Mutating a minibinder against an Imm61 family immunity protein

The surface covered by the binder was a largely helical patch of aromatic and aliphatic side chains, with an arginine among them and glutamates on the neighboring strands. It belonged to an Imm61 family immunity protein from Mycolicibacterium, possibly a single domain of it. Every structure and binding outcome here was computed, and nothing was measured.

Target sequence: MVNAAPILSRTCAGWANTAGFTVDTYDDVTTLRPTTRGGATSWYQIRDRGRGRVELTEIDADGSECSELFAAGMDVLERYIIGMFVL

Starting binder, 68 residues: SRREILREVHARLARFPVDELEELRDFVRAHPEVKEAVVEKLRSGKHSSLRDLIREVAAENGISPVFQ

Backbone model:
Amino acid sequence: MVNAAPILSRTCAGWANTAGFTVDTYDDVTTLRPTTRGGATSWYQIRDRGRGRVELTEIDADGSECSELFAAGMDVLERYIIGMFVL
Amino acid sequence: SRREILREVHARLARFPVDELEELRDFVRAHPEVKEAVVEKLRSGKHSSLRDLIREVAAENGISPVFQ
Repeated sequence: MVNAAPILSRTCAGWANTAGFTVDTYDDVTTLRPTTRGGATSWYQIRDRGRGRVELTEIDADGSECSELFAAGMDVLERYIIGMFVL
Repeated sequence: SRREILREVHARLARFPVDELEELRDFVRAHPEVKEAVVEKLRSGKHSSLRDLIREVAAENGISPVFQ
């Protein structure tokens, strides 16, 4: 079984960086962590859930986790992430 | 709920070309006071172009939009 984390495209990672998030990939998860400059208090995790599905999870400042999106691929997930960072 | 509203708005934004998303981001950054109007327009689902949405919000708020 391949345990590689889903990798964000350079374009999507750039949107996250501009929105005040760092992008870190380790083991089987990609994490978007807020910087102090960005002002956000939530962070996000992206995991491969198999069969071409990927999940975006939001973690609140208090540690509460909520599934934000369960998508049929990274293309769909990345477009959603970009939309999150427009406003 | 608030979470569902935000999820809806994010999903609608995901359907537009990236260059239009960049323009909307720049517009809202330059005019943060229009953010709620933009959200309401996005929720209406009536715009097939974010440029048209920007023009409409700008006109309603006395702003001259700048496009590239």

In the starting model, the binder's first helix ran from Arg3 and Arg7, which formed salt bridges with target glutamates, across target Tyr80, Gly83 and Met84. Its second helix lay against target Trp15 and Val86. All mutations were in the binder, and each trial started from the best design so far.

Trial 1 was R25K, in the second helix, where Arg25 lay against target Trp15 and Val86. In the modelled complex, the variant bound less favorably than the starting design. Lysine kept both neighbors, but binder Leu21 lost contact with Trp15, and binder Arg29 lost its hydrogen bond to the backbone of target Thr18. Arginine's flat guanidinium group may suit the tryptophan ring better than lysine's amine does.

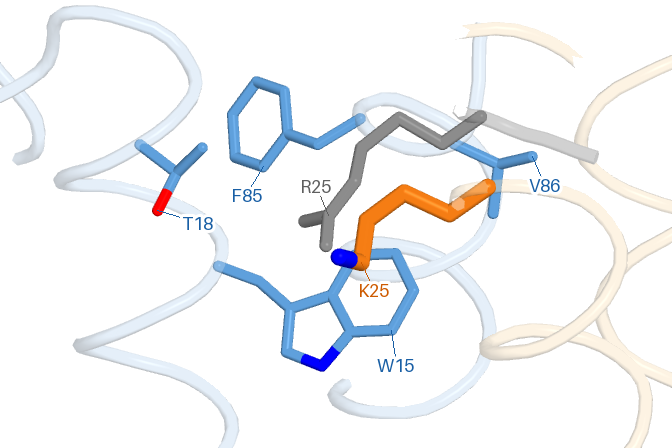
R25K near target Trp15, Thr18, Phe85 and Val86, with the old side chain gray, the new one orange and target residues blue. Throughout, dashed lines are the polar contacts of just the one model drawn; the text counts only contacts that most of the models share.

Trial 2 was P17Q/E22N. Pro17, in the loop after the first helix, grazed target Arg79, and Glu22, in the second helix, rested on target Trp15. With these mutations, the binder was predicted to rank below the starting design. Asn22 still reached Trp15, while Gln17 made no lasting contact. A floppier loop or asparagine's weak preference for helices could have been responsible.

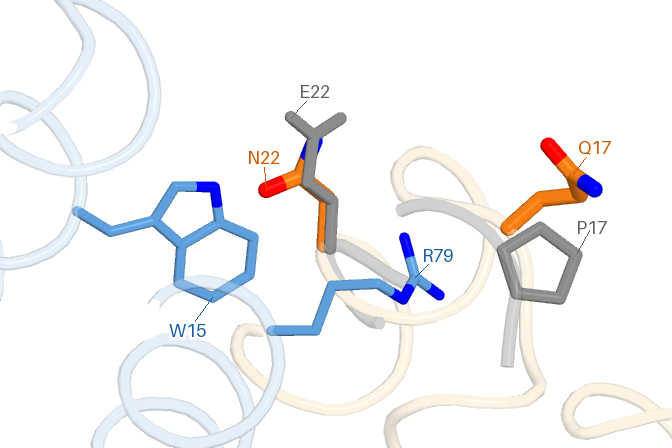
P17Q/E22N with target Trp15 and Arg79.

Trial 3, L13F/A14S, changed the first helix. Leu13 covered target Gly83, Val86 and Leu87, while Ala14 touched target Arg79 and hydrogen-bonded to it through its backbone. The substitutions reduced predicted affinity. Phe13 kept the same neighbors and binder Val28 gained contact with Leu87, but the hydrogen bonds from positions 14 and 29 disappeared. Either mutation may have shifted how the helices sat.

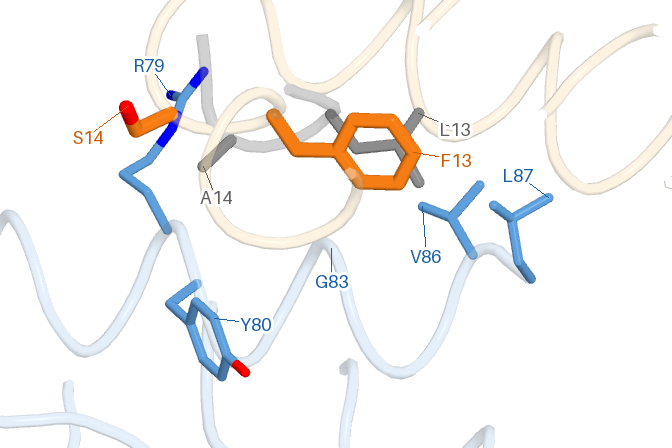
L13F/A14S with target Arg79, Tyr80, Gly83, Val86 and Leu87.

Trial 4 was V18A/E22G, at two second-helix residues lying on target Trp15. The modelled variant bound less favorably than the starting design. Both replacements only brushed the ring, so lost packing was a likely cause, and glycine may also have loosened the helix.

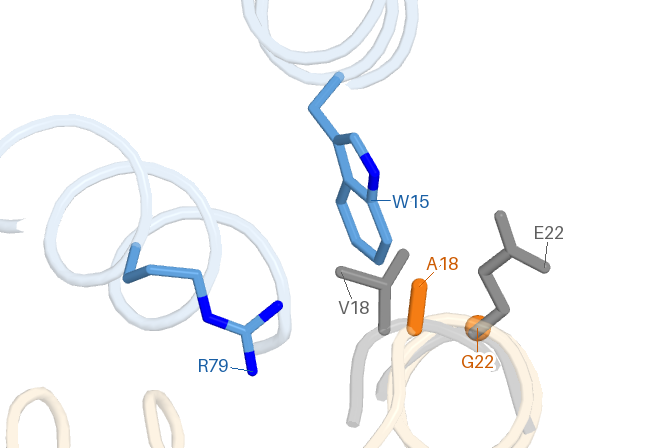
V18A/E22G with target Trp15 and Arg79.

Trial 5 was H10Y. In the first helix, His10 hydrogen-bonded to target Tyr80 and lay across Tyr80, Gly83 and Met84. With H10Y, the binder was predicted to rank above the starting design, and it became the best design so far. Tyr10 kept those neighbors without the hydrogen bond. Its larger ring probably covered this nonpolar patch more fully, where Gly83, lacking a side chain, left room.

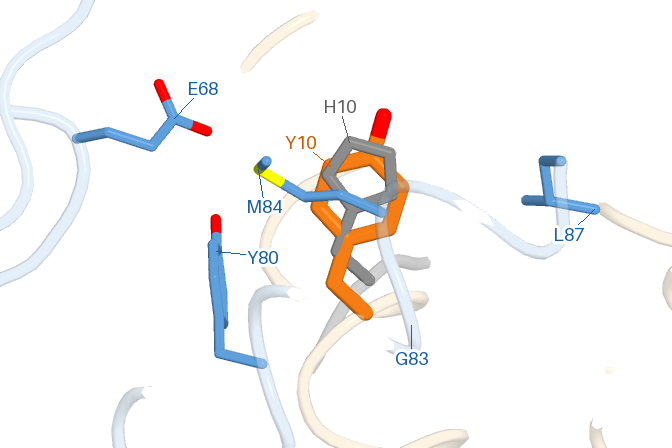
H10Y with target Glu68, Tyr80, Gly83, Met84 and Leu87.

Trial 6 was E22Y/K35I. Glu22 touched target Trp15, and Lys35, in the third helix, touched target Leu87. The pair sharply reduced predicted affinity. No reliable bound arrangement emerged, so contacts could not explain the result or assign it to either mutation.

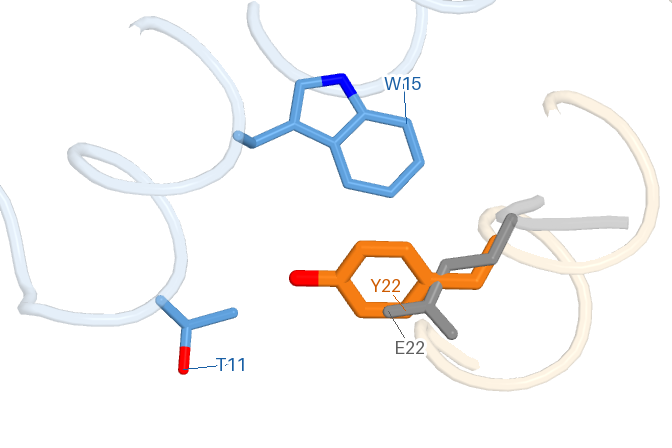
E22Y with target Thr11 and Trp15.

Trial 7 was L21F, in the second helix, where Leu21 sat against target Trp15 and Val86. In the calculations, the variant bound far less favorably than the best design so far. Its placement on the target was uncertain. A rigid ring may have fitted poorly into a space that suited leucine.

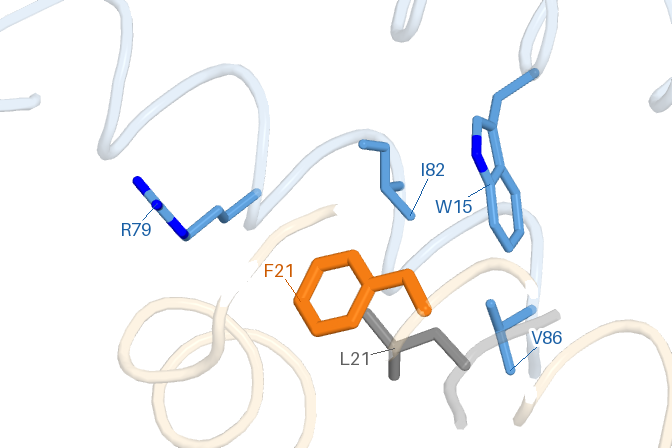
L21F with target Trp15, Arg79, Ile82 and Val86.

Trial 8, L21Y/R29Y, replaced the same leucine along with Arg29, which in this comparison only skimmed target Thr18 and Ala19. The binder was predicted to rank below the best design so far. Tyr21 touched Trp15 and Val86 and also reached target Ile82, Tyr29 grazed target Phe85 and Val86, and binder Val18 gained contact with target Arg79. A ring could evidently be accommodated at 21 in this pairing, but the added contacts brought no net benefit.

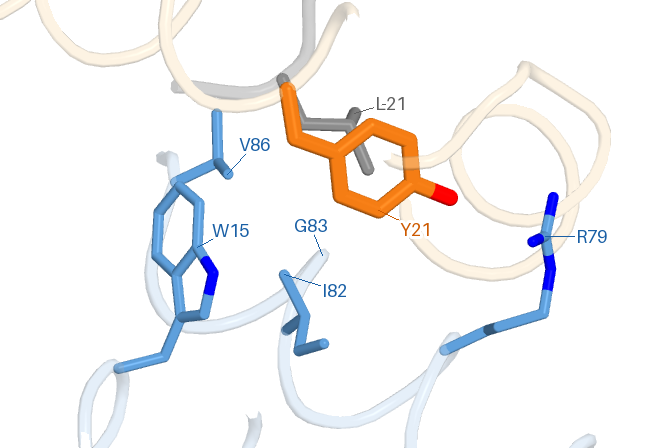
L21Y with target Trp15, Arg79, Ile82, Gly83 and Val86.

Trial 9 was Y10W/L13V, at the first-helix residues that together covered target Tyr80, Gly83, Met84, Val86 and Leu87. The substitutions greatly reduced predicted affinity. The complex could not be modelled with confidence. Tryptophan may have been too bulky, valine too short, or both.

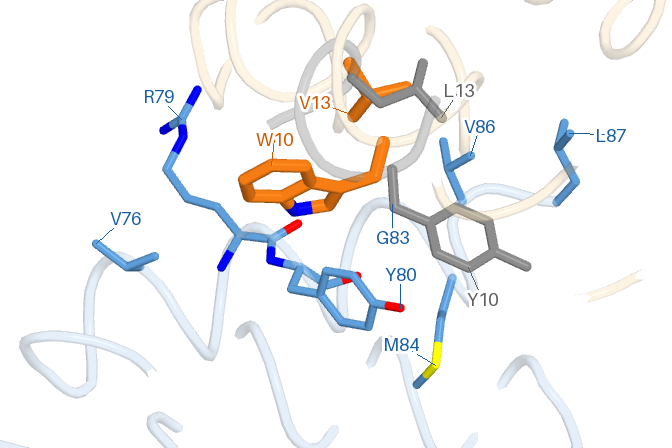
Y10W/L13V with target Tyr80, Gly83, Met84, Val86 and Leu87.

Trial 10 made R25K in the design carrying Tyr10, where Arg25 still lay on target Trp15 and Val86. The modelled variant bound far less favorably than the best design so far. Lysine retained both neighbors, so the contacts did not account for the size of the drop.

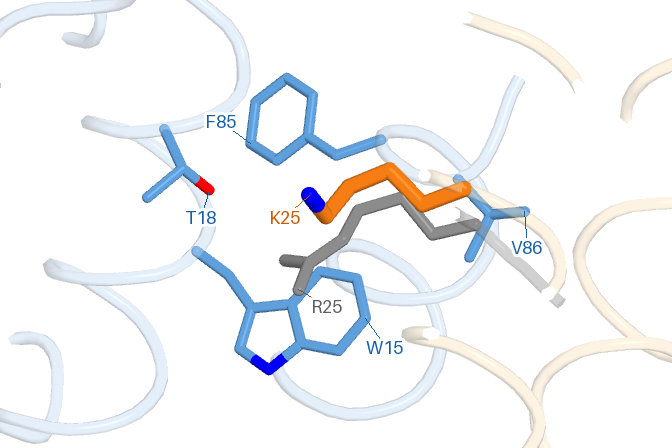
R25K with target Trp15, Thr18, Phe85 and Val86.

Trial 11 was L6M/F67L. Neither Leu6, in the first helix, nor Phe67, in the tail, touched the target consistently. With both mutations, the binder was predicted to rank above the best design so far, and both were carried forward. Met6 just reached target Leu87, Leu67 made no steady contact, and binder Arg29 settled against target Thr18. These small changes did not clearly explain the gain or show which mutation supplied it.

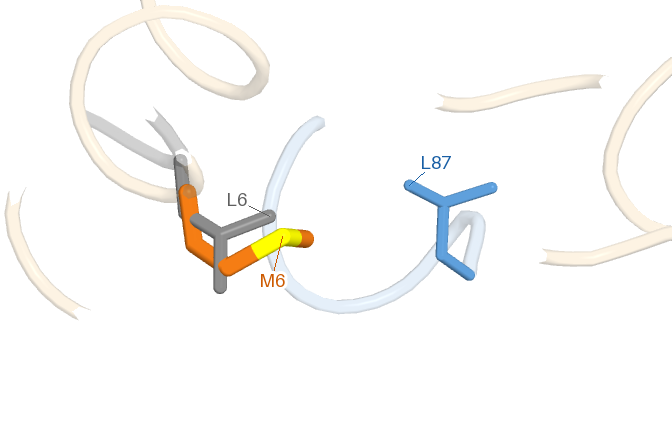
L6M with target Leu87.

Trial 12 was A11K/E23L. Ala11, in the first helix, grazed target Tyr80, while Glu23, in the second, had no lasting target contact. The pair enhanced predicted affinity and was kept. Lys11 now lay against Tyr80, Leu23 stayed off the interface, and binder Arg29 no longer packed against target Thr18. Lysine's long hydrocarbon stem may have covered more of the ring, although leucine could also have helped by stabilizing its helix.

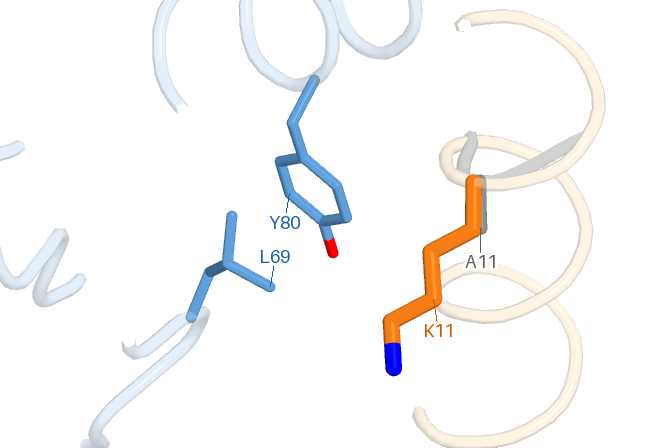
A11K with target Leu69 and Tyr80.

Trial 13 was E22Q/R25K. Both original residues touched target Trp15, and Arg25 also touched Val86. In the modelled complex, the variant bound less favorably than the best design so far. The replacements kept these contacts, and binder Val18 gained packing on Trp15. The earlier results with R25K alone made lysine the likelier cause.

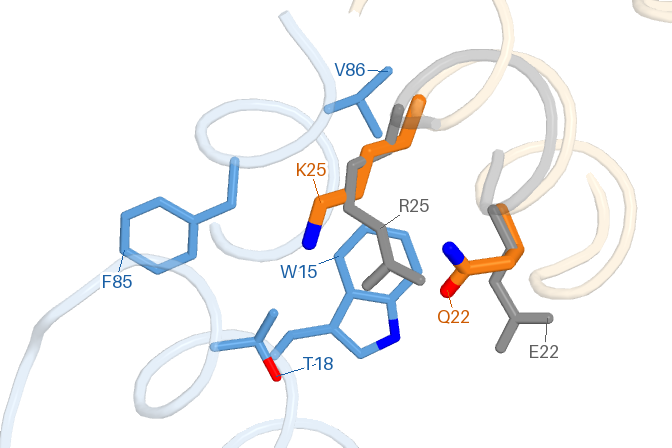
E22Q/R25K with target Trp15, Thr18, Phe85 and Val86.

Trial 14 was R15L/E22Q. Binder Arg15, ending the first helix, brushed target Arg79, and Glu22 rested on target Trp15. The binder was predicted to rank alongside the best design so far, and the mutations were not kept. Leu15 had no steady contact, while Gln22 stayed on the tryptophan. Unless the two effects cancelled, position 22 did not need its negative charge.

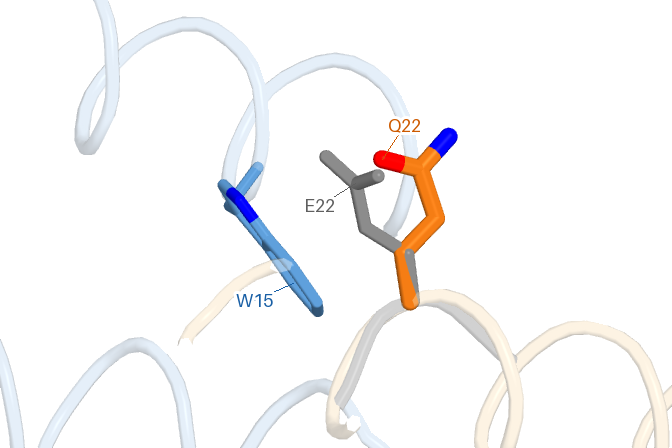
E22Q with target Trp15.

Trial 15 was F16P/R29K. The backbone of Phe16, in the loop, hydrogen-bonded to target Arg79, and Arg29 hydrogen-bonded to the backbone of target Thr18. The substitutions sharply reduced predicted affinity. No dependable complex was obtained. Proline may have distorted the loop that met Arg79, or lysine may have lacked arginine's reach.

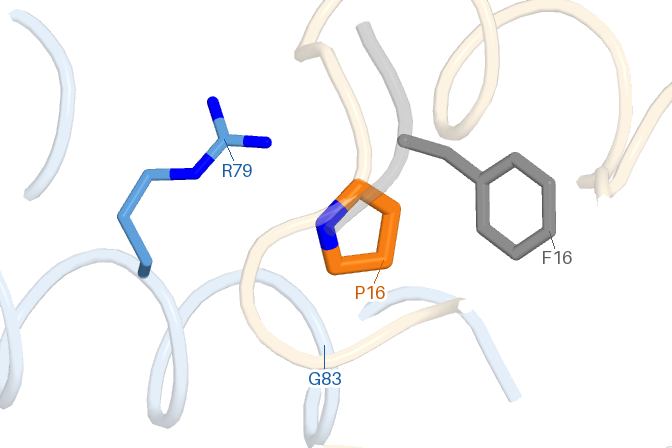
F16P with target Arg79 and Gly83, the variant laid onto the earlier design's pose.

Trial 16 applied R25K alone to the design from trial 12, with Arg25 against target Trp15 and Val86. The modelled variant bound less favorably than the best design so far. Lysine kept both contacts, but binder Arg3 lost target Cys66, binder Leu13 lost Val86, and binder Arg29 lost its hydrogen bond to Thr18. Arg25 may have helped seat the whole binder.

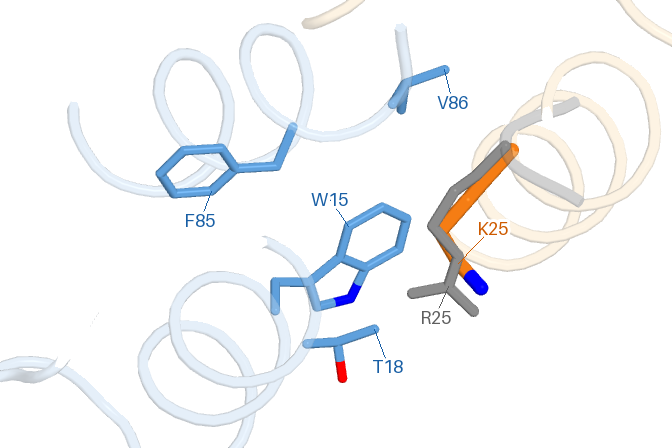
R25K with target Trp15, Thr18, Phe85 and Val86.

Trial 17 was E60D, in the fourth helix, where Glu60 made no steady target contact. The binder was predicted to rank level with the best design so far, which stayed unchanged. Asp60 was also clear of the target, so shortening the acid probably mattered little.

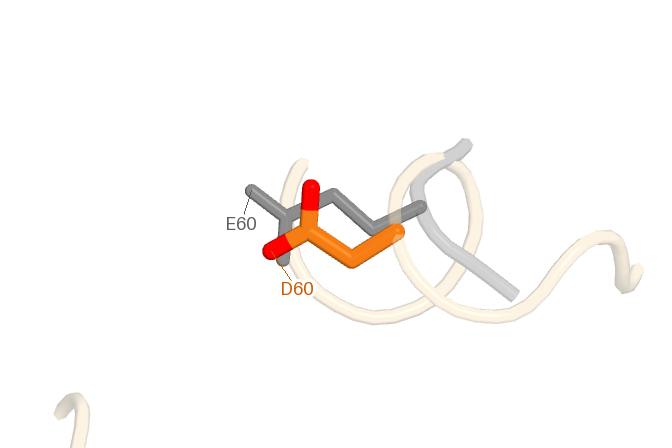
E60D, with no target residue close enough to be drawn.

Trial 18 was Y10V/R25T. Tyr10 covered target Tyr80, Gly83 and Met84, and Arg25 lay on target Trp15 and Val86. The pair greatly reduced predicted affinity. Val10 kept its neighbors, but Thr25 hardly reached its own, and binder Arg29 lost the hydrogen bond to target Thr18. Both replacements are short and branch near the backbone, which probably reduced coverage and suited the helices poorly.

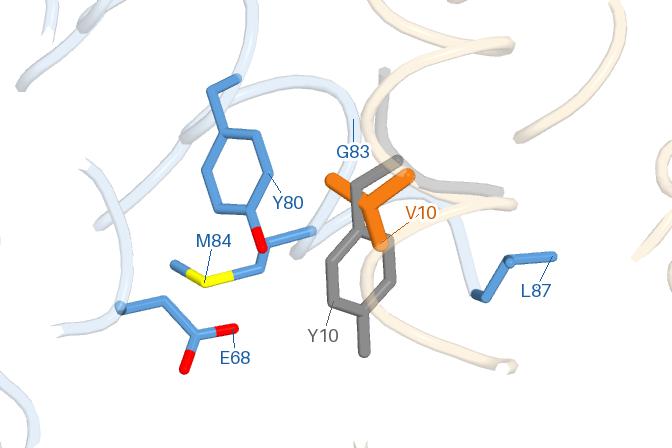
Y10V with target Glu68, Tyr80, Gly83, Met84 and Leu87.

The best design overall came from trial 12 and carried L6M/H10Y/A11K/E23L/F67L. It was predicted to bind far better than the starting design, with a confidently modelled interface.

Final binder: SRREIMREVYKRLARFPVDELELLRDFVRAHPEVKEAVVEKLRSGKHSSLRDLIREVAAENGISPVLQ

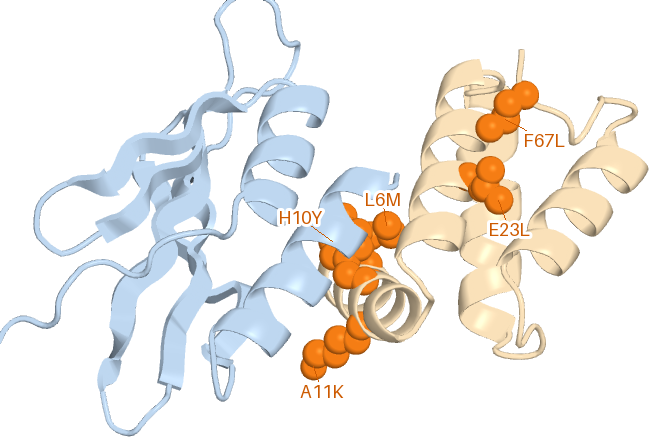
The final complex, with the target pale blue, the binder pale orange and the side chains that differ from the start as orange spheres.

The predictions favored close coverage of two patches on this target. Over target Tyr80, Gly83 and Met84, they preferred tyrosine to histidine at binder position 10, with Leu13 alongside reaching Val86 and Leu87. Lysine at 11 added contact with Tyr80, though it was only tested with E23L. Over target Trp15 and Val86, they favored leucine at 21 and arginine at 25, with glutamate or apparently glutamine at 22.

Around these patches, the best model retained binder Arg3 in a salt bridge with target Glu58, and hydrogen bonds from Arg7 and Arg29 to the backbones of target Glu68 and Thr18. The binder backbone at 14 and 16 held target Arg79, while binder Leu24 and Lys35 touched Val86 and Leu87, respectively. None of these binder positions was tested alone.

The predictions argued most clearly against lysine at 25 and phenylalanine at 21. On the weaker evidence of paired mutations, they also disfavored tryptophan or valine at 10, resizing Leu13, proline at 16, and shrinking the side chains that covered target Trp15.